# Side-chain replacements in a minibinder against an HTH arsR-type protein

The target was an HTH arsR-type domain-containing protein from Bacteroidota.

Target sequence: MKPLLSRVEAQQLDRAAAMLKVLSHPKRLAIVDLLGKGKGKDNQLSVTDIYQALDLPQAIASQHLITLKDRGVLKSTKVGTKIYYSLAVPQLLKVIDTLEDYSGKV

Starting binder sequence: SPEEEDEAAVDKFAKDQFQILEENPDIDTDDESLFKKIVKNMDQIFVEEKGWSDEEIRKKAREVLEKVKAKRAKKAAQ

Predicted complex (target, then binder):
Amino acid sequence: MKPLLSRVEAQQLDRAAAMLKVLSHPKRLAIVDLLGKGKGKDNQLSVTDIYQALDLPQAIASQHLITLKDRGVLKSTKVGTKIYYSLAVPQLLKVIDTLEDYSGKV
Amino acid sequence: SPEEEDEAAVDKFAKDQFQILEENPDIDTDDESLFKKIVKNMDQIFVEEKGWSDEEIRKKAREVLEKVKAKRAKKAAQ
């Protein structure tokens, strides 16, 4: 198997690194996990659902959602006046599960 | 009153927005970029909750921007 820098284009690596950087925040990890567990209708939750479920201040949760969307981790849909979020990359749940398994070890 | 509730909401948002900037120091944010982020964040919250128009959102976002800048300047002077 060729080295990573030979297998992928530079722009792809830059986007992947930016995605990992944005995930390196406890509140953003919690949001991804919440959305990945499929609790909303069609696996999406409103901004209100998210900040209430995580007990986060509204403006802080809202900004985390925008940041996650701008980096391609989440996608959003506006229905009436409400904005709903879901995972754009469902495979990121595997990353969350791996981190959870590791962090649970002594 | 509705006007007082709106002012309180703007004040609370500005406090939370300032906290976001303190927690994310690796973001290089000039006034224009910060204003755009504030507008986007307020639009997501307050169209649903207050029914504010785009014009009202931009007006309130400028108030928030000035409050955030004042908080940053005050802290930097310590």

All structures and all reported effects on binding came from computation rather than experiment.

## Design 1: K40E+Q44M

The starting binder was the first baseline, the best sequence so far, on which replacements were made and judged. In its second helix, K40 formed a salt bridge with target D70 and touched I66. Binder Q44 lay against target V47, I66, I83 and Y85, hydrogen bonding to S62 and Y85.

K40E+Q44M was predicted to be a large regression from the baseline. No reliable complex emerged. Glutamate probably faced repulsion from target D70, while methionine lacked glutamine's hydrogen-bonding amide.

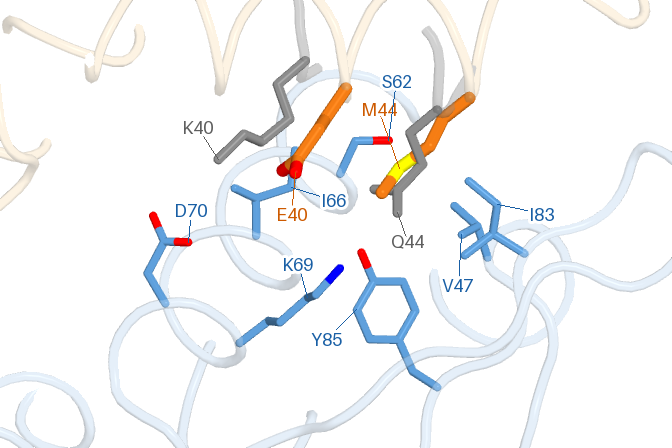
K40E+Q44M near target S62, I66, D70 and Y85, with old side chains gray, new ones orange and target residues blue. Dashes in these pictures mark polar contacts in a single prediction; some don't hold up in repeat predictions, and the text doesn't count them.

## Design 2: D16S+D26N+E48L

Binder D16, in helix 1, touched target A59, and E48, in helix 2, rested against target T81 and K82. The binder's loop residue D26 had no lasting contact.

Per the model, D16S+D26N+E48L probably impaired recognition of the target severely. The binder could not be placed with confidence. Leucine may have suited the polar surface around target K82 poorly, but the three effects could not be separated.

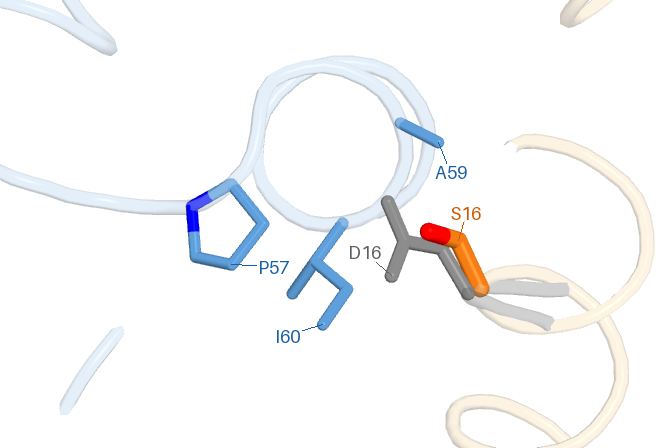
D16S, overlaid on the baseline pose, beside target P57, A59 and I60.

## Design 3: N41L+E49S

Binder N41, in helix 2, nestled against target S62, Q63 and I66, hydrogen bonding to S62 and the backbone of A59 and Q63. Binder E49 hydrogen bonded to target Q58.

On evaluation, the N41L+E49S binder was predicted to bind more weakly than the baseline. Its bound position was uncertain. Lost polar contacts were a plausible cause, since leucine's side chain cannot hydrogen bond and serine has less reach than glutamate.

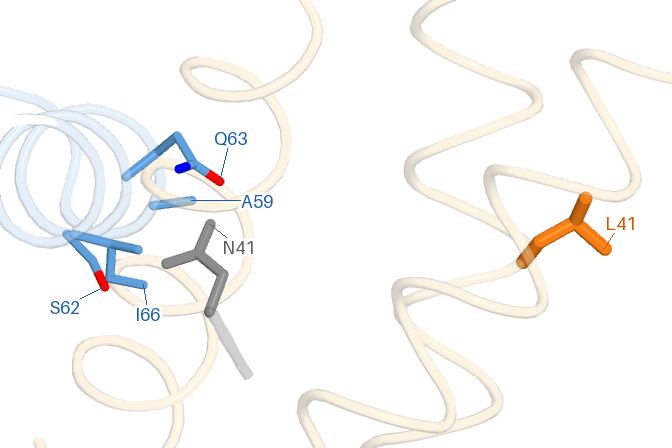
N41L, overlaid on the baseline pose, with target A59, S62, Q63 and I66.

## Design 4: N41Q+Q44K+E48G

Three replacements ran along one face of helix 2. Binder N41 and Q44 both hydrogen bonded to target S62, while E48 met target T81 and K82.

Once N41Q+Q44K+E48G was in the sequence, predicted affinity was far lower. No dependable contacts could be read. Glutamine may have pushed its amide too far out, lysine may have brought charge into a largely nonpolar patch, and glycine may have loosened the helix.

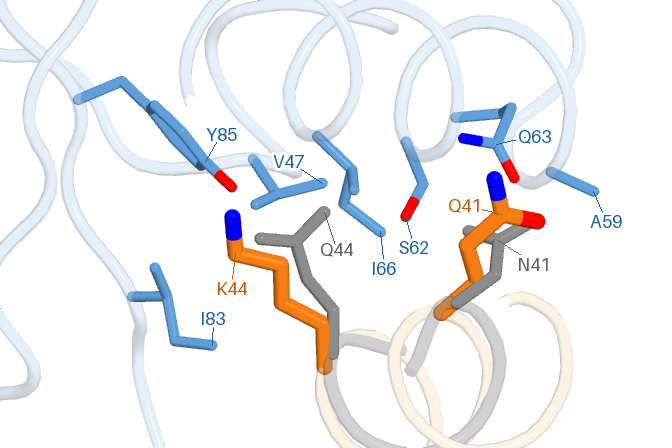
N41Q+Q44K, overlaid on the baseline pose, among target V47, S62, Q63, I66 and Y85.

## Design 5: D16E+N41L+Q44M

This design lengthened binder D16, which touched target A59. It also exchanged N41 and Q44, the two binder amides bonded to target S62, for nonpolar residues.

D16E+N41L+Q44M greatly weakened computed affinity for the target. The model found no convincing bound arrangement. Removing both amides probably deprived target S62 of partners that greasy side chains could not replace; the separate effect of D16E was unknown.

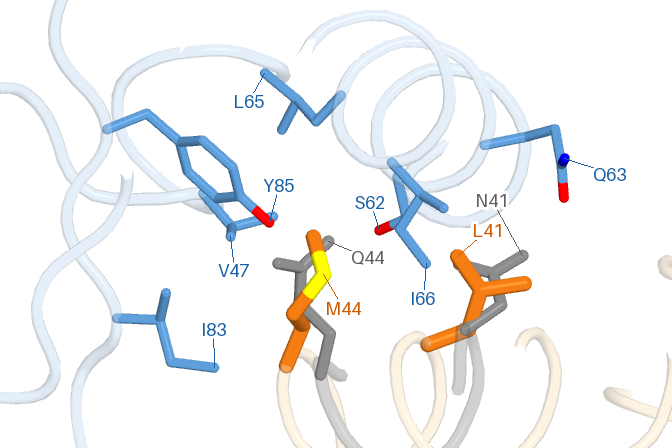
N41L+Q44M with target V47, S62, Q63, I66 and Y85.

## Design 6: N41S+V47G

Two side chains in helix 2 were cut back. Binder N41 had bonded to the target helix around S62, and the binder's V47 had leaned on target loop residue T81.

The N41S+V47G replacements compromised predicted affinity for the target. The geometry of the complex remained unresolved. Glycine offered no side chain to target T81 and tends to destabilize helices, which may have added to any cost of the smaller serine.

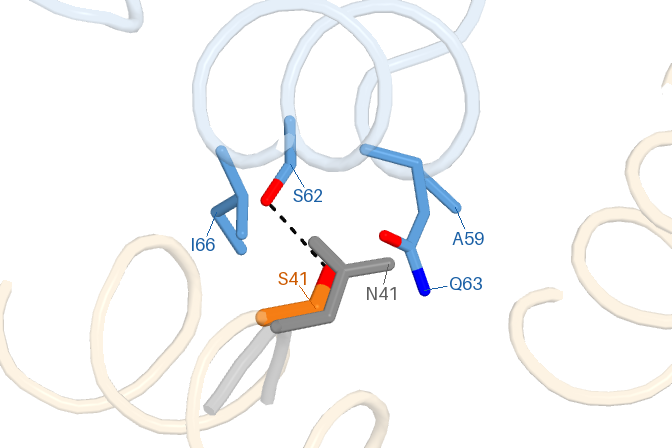
N41S facing target A59, S62, Q63 and I66.

## Design 7: N24Q+E48L+E49K

The binder's loop residue N24 had no consistent target partner. Of its two neighboring glutamates, E48 touched target T81 and K82, and E49 hydrogen bonded to target Q58.

Against the target, N24Q+E48L+E49K was computed to be a steep regression from the baseline. No trustworthy complex resulted. Turning an acidic pair into a nonpolar and a basic residue may have been unfavorable so close to target K82.

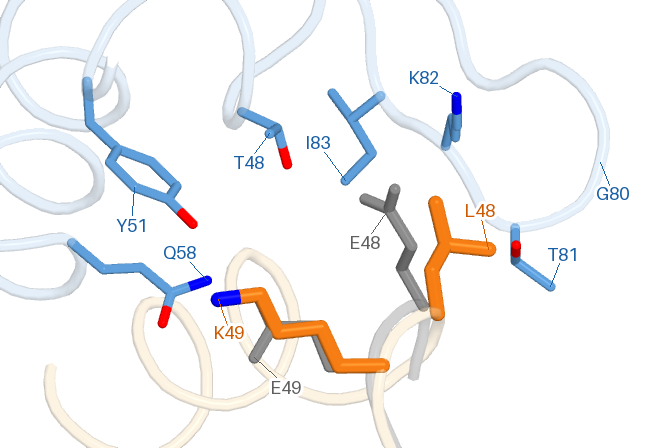
E48L+E49K, overlaid on the baseline pose, near target Y51, Q58, T81 and K82.

## Design 8: Q19E+N41S

Binder Q19, in helix 1, lay against target I60. Binder N41 contacted target A59, S62, Q63 and I66.

Per the model, Q19E+N41S probably left recognition of the target about intact, and the baseline was retained. Binder E19 made no steady contact, but S41 hydrogen bonded to target S62, including through the backbone. Target A59 exchanged binder D16 and I45 for I20, and binder Q44 settled against target S62. Serine apparently preserved enough polar contact, hinting that V47G had contributed to the loss in design 6.

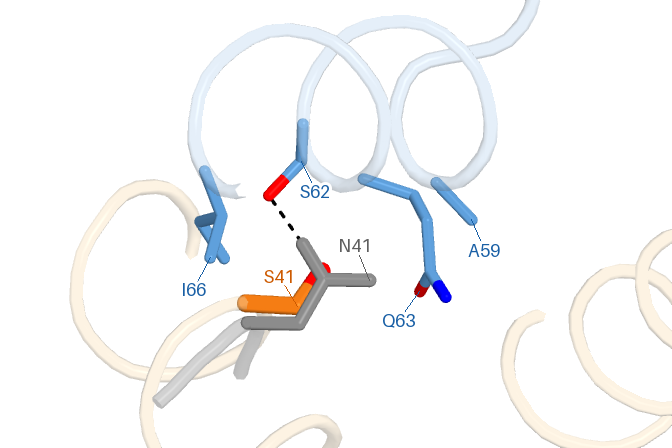
N41S beside target A59, S62, Q63 and I66.

## Design 9: I20A+N24D+N41L

Binder I20, in helix 1, covered target I60 and Q63. Binder N24 had no stable contact, whereas N41 hydrogen bonded to target S62 and the nearby backbone.

When evaluated, the I20A+N24D+N41L binder was expected to bind far more weakly than the baseline. It had no well-defined placement. Alanine probably covered less of target I60, while leucine again removed the polar group at binder position 41.

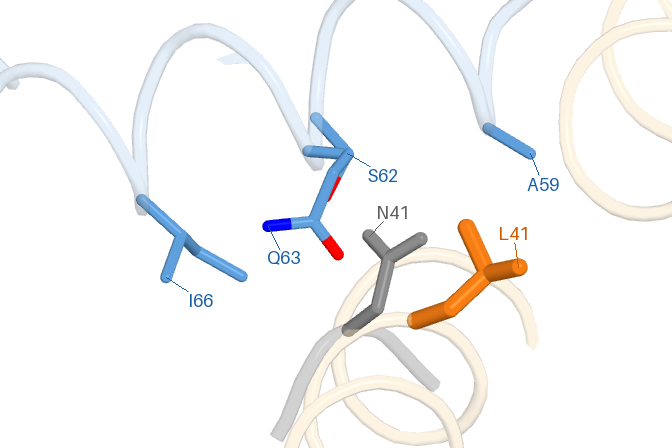
N41L, overlaid on the baseline pose, opposite target A59, S62, Q63 and I66.

## Design 10: K12R+I20L+K37Q

In the binder's first helix, K12 had no regular partner and I20 touched target I60 and Q63. From helix 2, binder K37 only grazed target Q63.

With K12R+I20L+K37Q in the sequence, predicted affinity was far higher, and this design became the baseline. Binder L20 kept both of isoleucine's partners, Q37 now rested on target Q63, and R12 made no steady contact. Binder D16 also reached target P57, and binder E23 formed a salt bridge with target K27. A better fit around target Q63 may have reseated helix 1, although no single replacement could be credited.

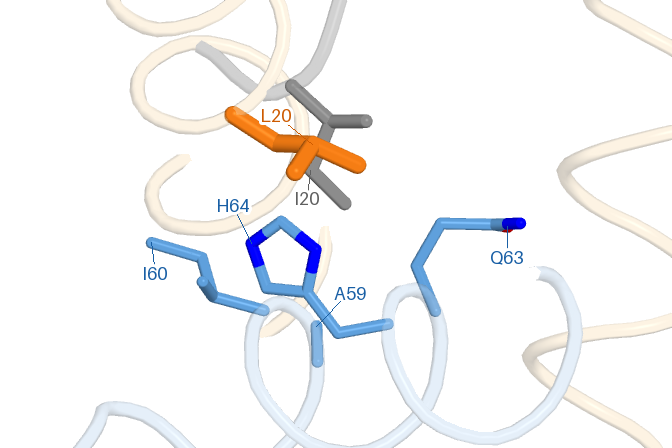
I20L with target A59, I60, Q63 and H64.

## Design 11: N41H+E48A

In the new baseline, binder N41 hydrogen bonded to target S62 and the A59 backbone while touching Q63 and I66. Binder E48 still met target T81 and K82.

N41H+E48A sharply weakened modelled affinity for the target. Its contacts could not be assigned reliably. The histidine ring may have been too bulky against the target helix, and alanine was probably too short to reach target T81.

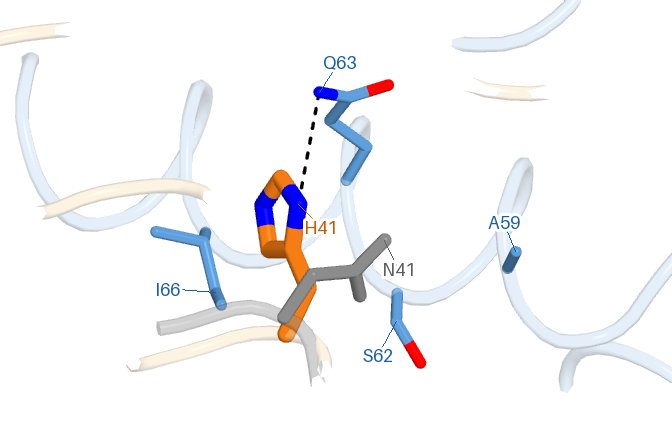
N41H next to target A59, S62, Q63 and I66.

## Design 12: D16M+E49K

Two acidic binder residues were replaced: D16, which touched target P57, and E49, which hydrogen bonded to target Q58.

The D16M+E49K replacements badly compromised predicted affinity. No clear binding mode emerged. Target Q58 and A59 lay at the start of a helix, where exposed backbone NH groups generally favor negative charge, so losing both nearby acids may have been costly.

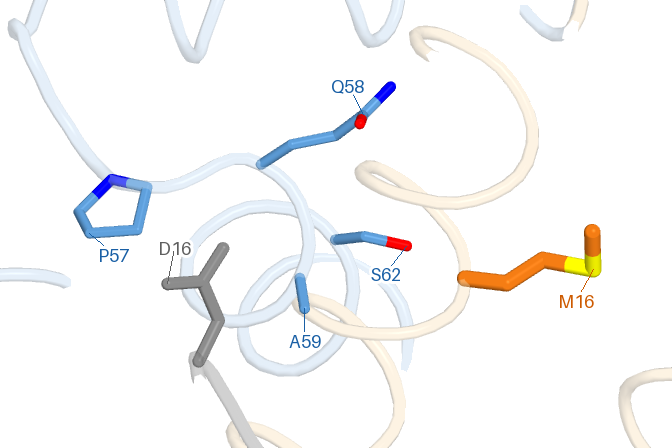
D16M, overlaid on the baseline pose, near target P57, Q58, A59 and S62.

## Design 13: L20F+N41I+Q44H

Binder L20 sat against target I60 and Q63. Binder N41 and Q44 shared target S62 as a hydrogen-bond partner, and Q44 also bonded to target Y85.

L20F+N41I+Q44H was a large predicted regression from the baseline. The model could not settle on a complex. Two rings and a branched nonpolar side chain may have crowded the target helix and disrupted its hydrogen bonds to the binder.

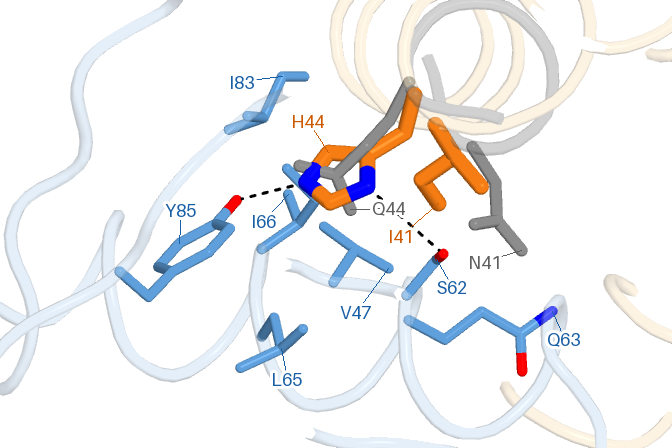
N41I+Q44H among target V47, S62, Q63, I66 and Y85.

## Design 14: L20T+I45T

Threonine replaced two hydrophobic binder residues: L20, against target I60 and Q63, and I45, in helix 2, against target Q58 and S62.

According to the model, L20T+I45T probably left recognition roughly unchanged, and it was not carried forward. Binder T20 kept leucine's partners, while T45 touched target Q58 and A59 and made a backbone hydrogen bond with Q58. Binder Q17 and N24 gained hydrogen bonds to target Q63 and R28, respectively, and binder D16 shifted from target P57 to I60. However, binder E48 lost target K82, and E49 lost its bond to target Q58. The gains and losses seemed to cancel.

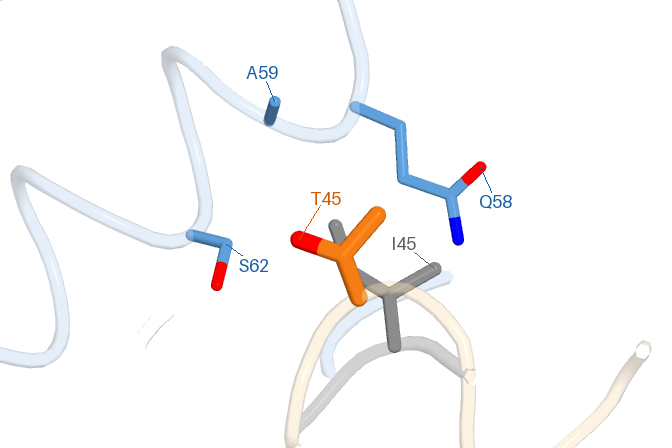
I45T beside target Q58, A59 and S62.

## Design 15: Q44M+K59E

Binder Q44 fitted against target V47, I66, I83 and Y85 and hydrogen bonded to S62 and Y85. Binder K59, in helix 3, had no persistent target contact.

The Q44M+K59E binder was computed to bind much more weakly than the baseline. Its M44 touched target V47, S62, I66 and Y85, but the hydrogen bonds and the I83 contact were gone, and binder E48 lost target T81. Nonpolar packing apparently could not substitute for the amide, though an indirect effect of K59E was not excluded.

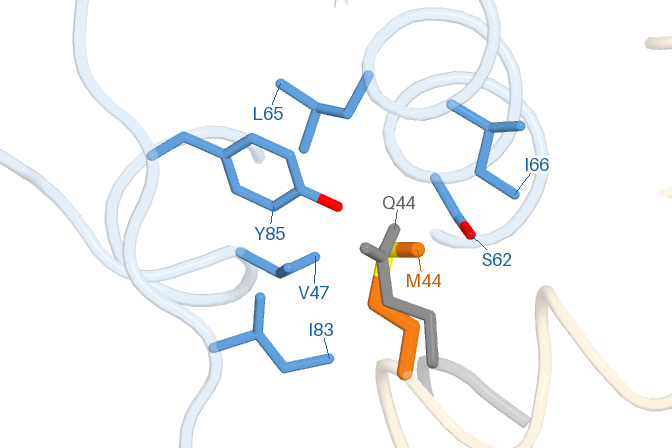
Q44M surrounded by target V47, S62, I66, I83 and Y85.

## Design 16: Q37H+E48D

Both positions lay in helix 2, where binder Q37 touched target Q63 and binder E48 reached target T81 and K82.

Once Q37H+E48D was present, expected affinity was much lower. The bound structure was too uncertain to interpret. Aspartate kept the charge, so the loss may have reflected its shorter reach, a poor fit of histidine against target Q63, or both.

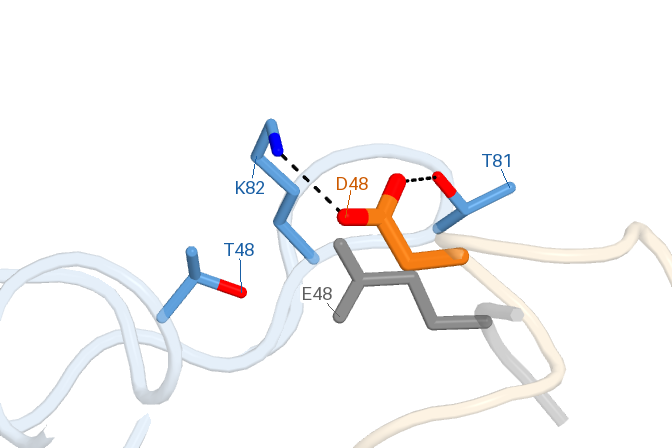
E48D near target T48, T81 and K82.

## Design 17: N41S+E48Y

This design shortened binder N41, a partner of target S62, and put an aromatic ring in place of binder E48, beside target T81 and K82.

N41S+E48Y greatly weakened predicted affinity for the target. No credible placement was found. Because serine had been tolerated in design 8, suspicion fell on the bulky, uncharged tyrosine, although that comparison involved a different baseline.

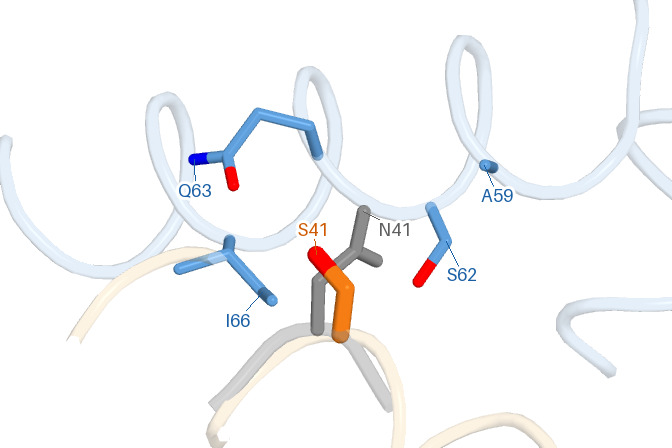
N41S, overlaid on the baseline pose, with target A59, S62, Q63 and I66.

## Design 18: D16E+F18V

In helix 1, binder D16 touched target P57, whereas binder F18 made no sustained contact with the target.

The D16E+F18V replacements boosted predicted affinity, and this design became the baseline. Binder E16 lay against target P57 and A59 and hydrogen bonded to the backbone of Q58 and A59, while binder V18 had no steady partner. The extra methylene probably let the carboxylate cap the start of the target helix, though F18V was not tested separately. In design 5, any such benefit had presumably been outweighed by the loss of both amides.

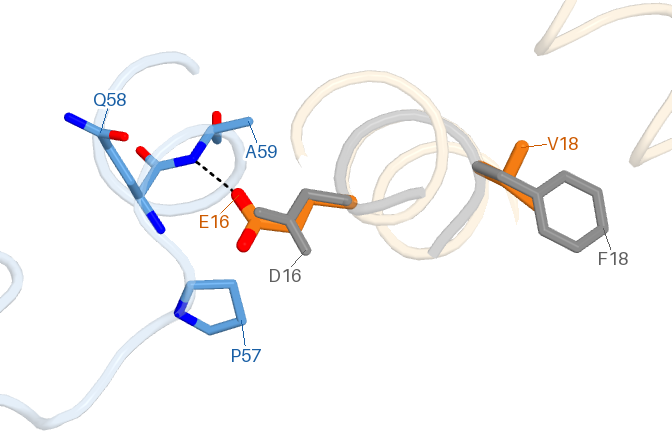
D16E+F18V with target P57, Q58 and A59.

## The binder carrying K12R+D16E+F18V+I20L+K37Q

Design 18, which retained the replacements of design 10, was the best overall and was predicted to bind far better than the starting binder. Its confidently modelled interface also included a hydrogen bond from binder N24 to target H25.

Final binder sequence: SPEEEDEAAVDRFAKEQVQLLEENPDIDTDDESLFKQIVKNMDQIFVEEKGWSDEEIRKKAREVLEKVKAKRAKKAAQ

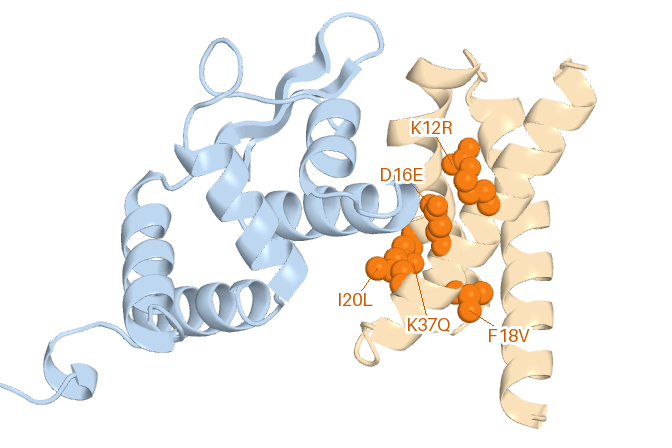
The whole final complex, with the target pale blue, the binder pale orange and side chains that differ from the start as orange spheres.

The predictions favored a polar center on binder helix 2. Glutamine at position 44 combined packing against the target's nonpolar patch with hydrogen bonds to target S62 and Y85. Binder position 41 suited a small hydrogen-bonding residue, asparagine or, in one setting, serine. Around this center, the best binder kept K40 opposite target D70, V47 and E48 against target T81, and E49 near target Q58.

On helix 1, the predictions favored glutamate at position 16, long enough to reach the backbone of target Q58 and A59. They also favored leucine at binder position 20 with glutamine at 37 of helix 2, both against target Q63, while threonines at binder positions 20 and 45 were tolerated together.

The predictions disfavored designs with larger or nonpolar residues at binder position 41, loss of the amide at 44, glycine in helix 2, reversed charge at 40 or 49, or any tested replacement of E48. Since replacements always came in groups, these preferences were inferred from combinations and were best supported at positions 41, 44 and 48, where the pattern recurred.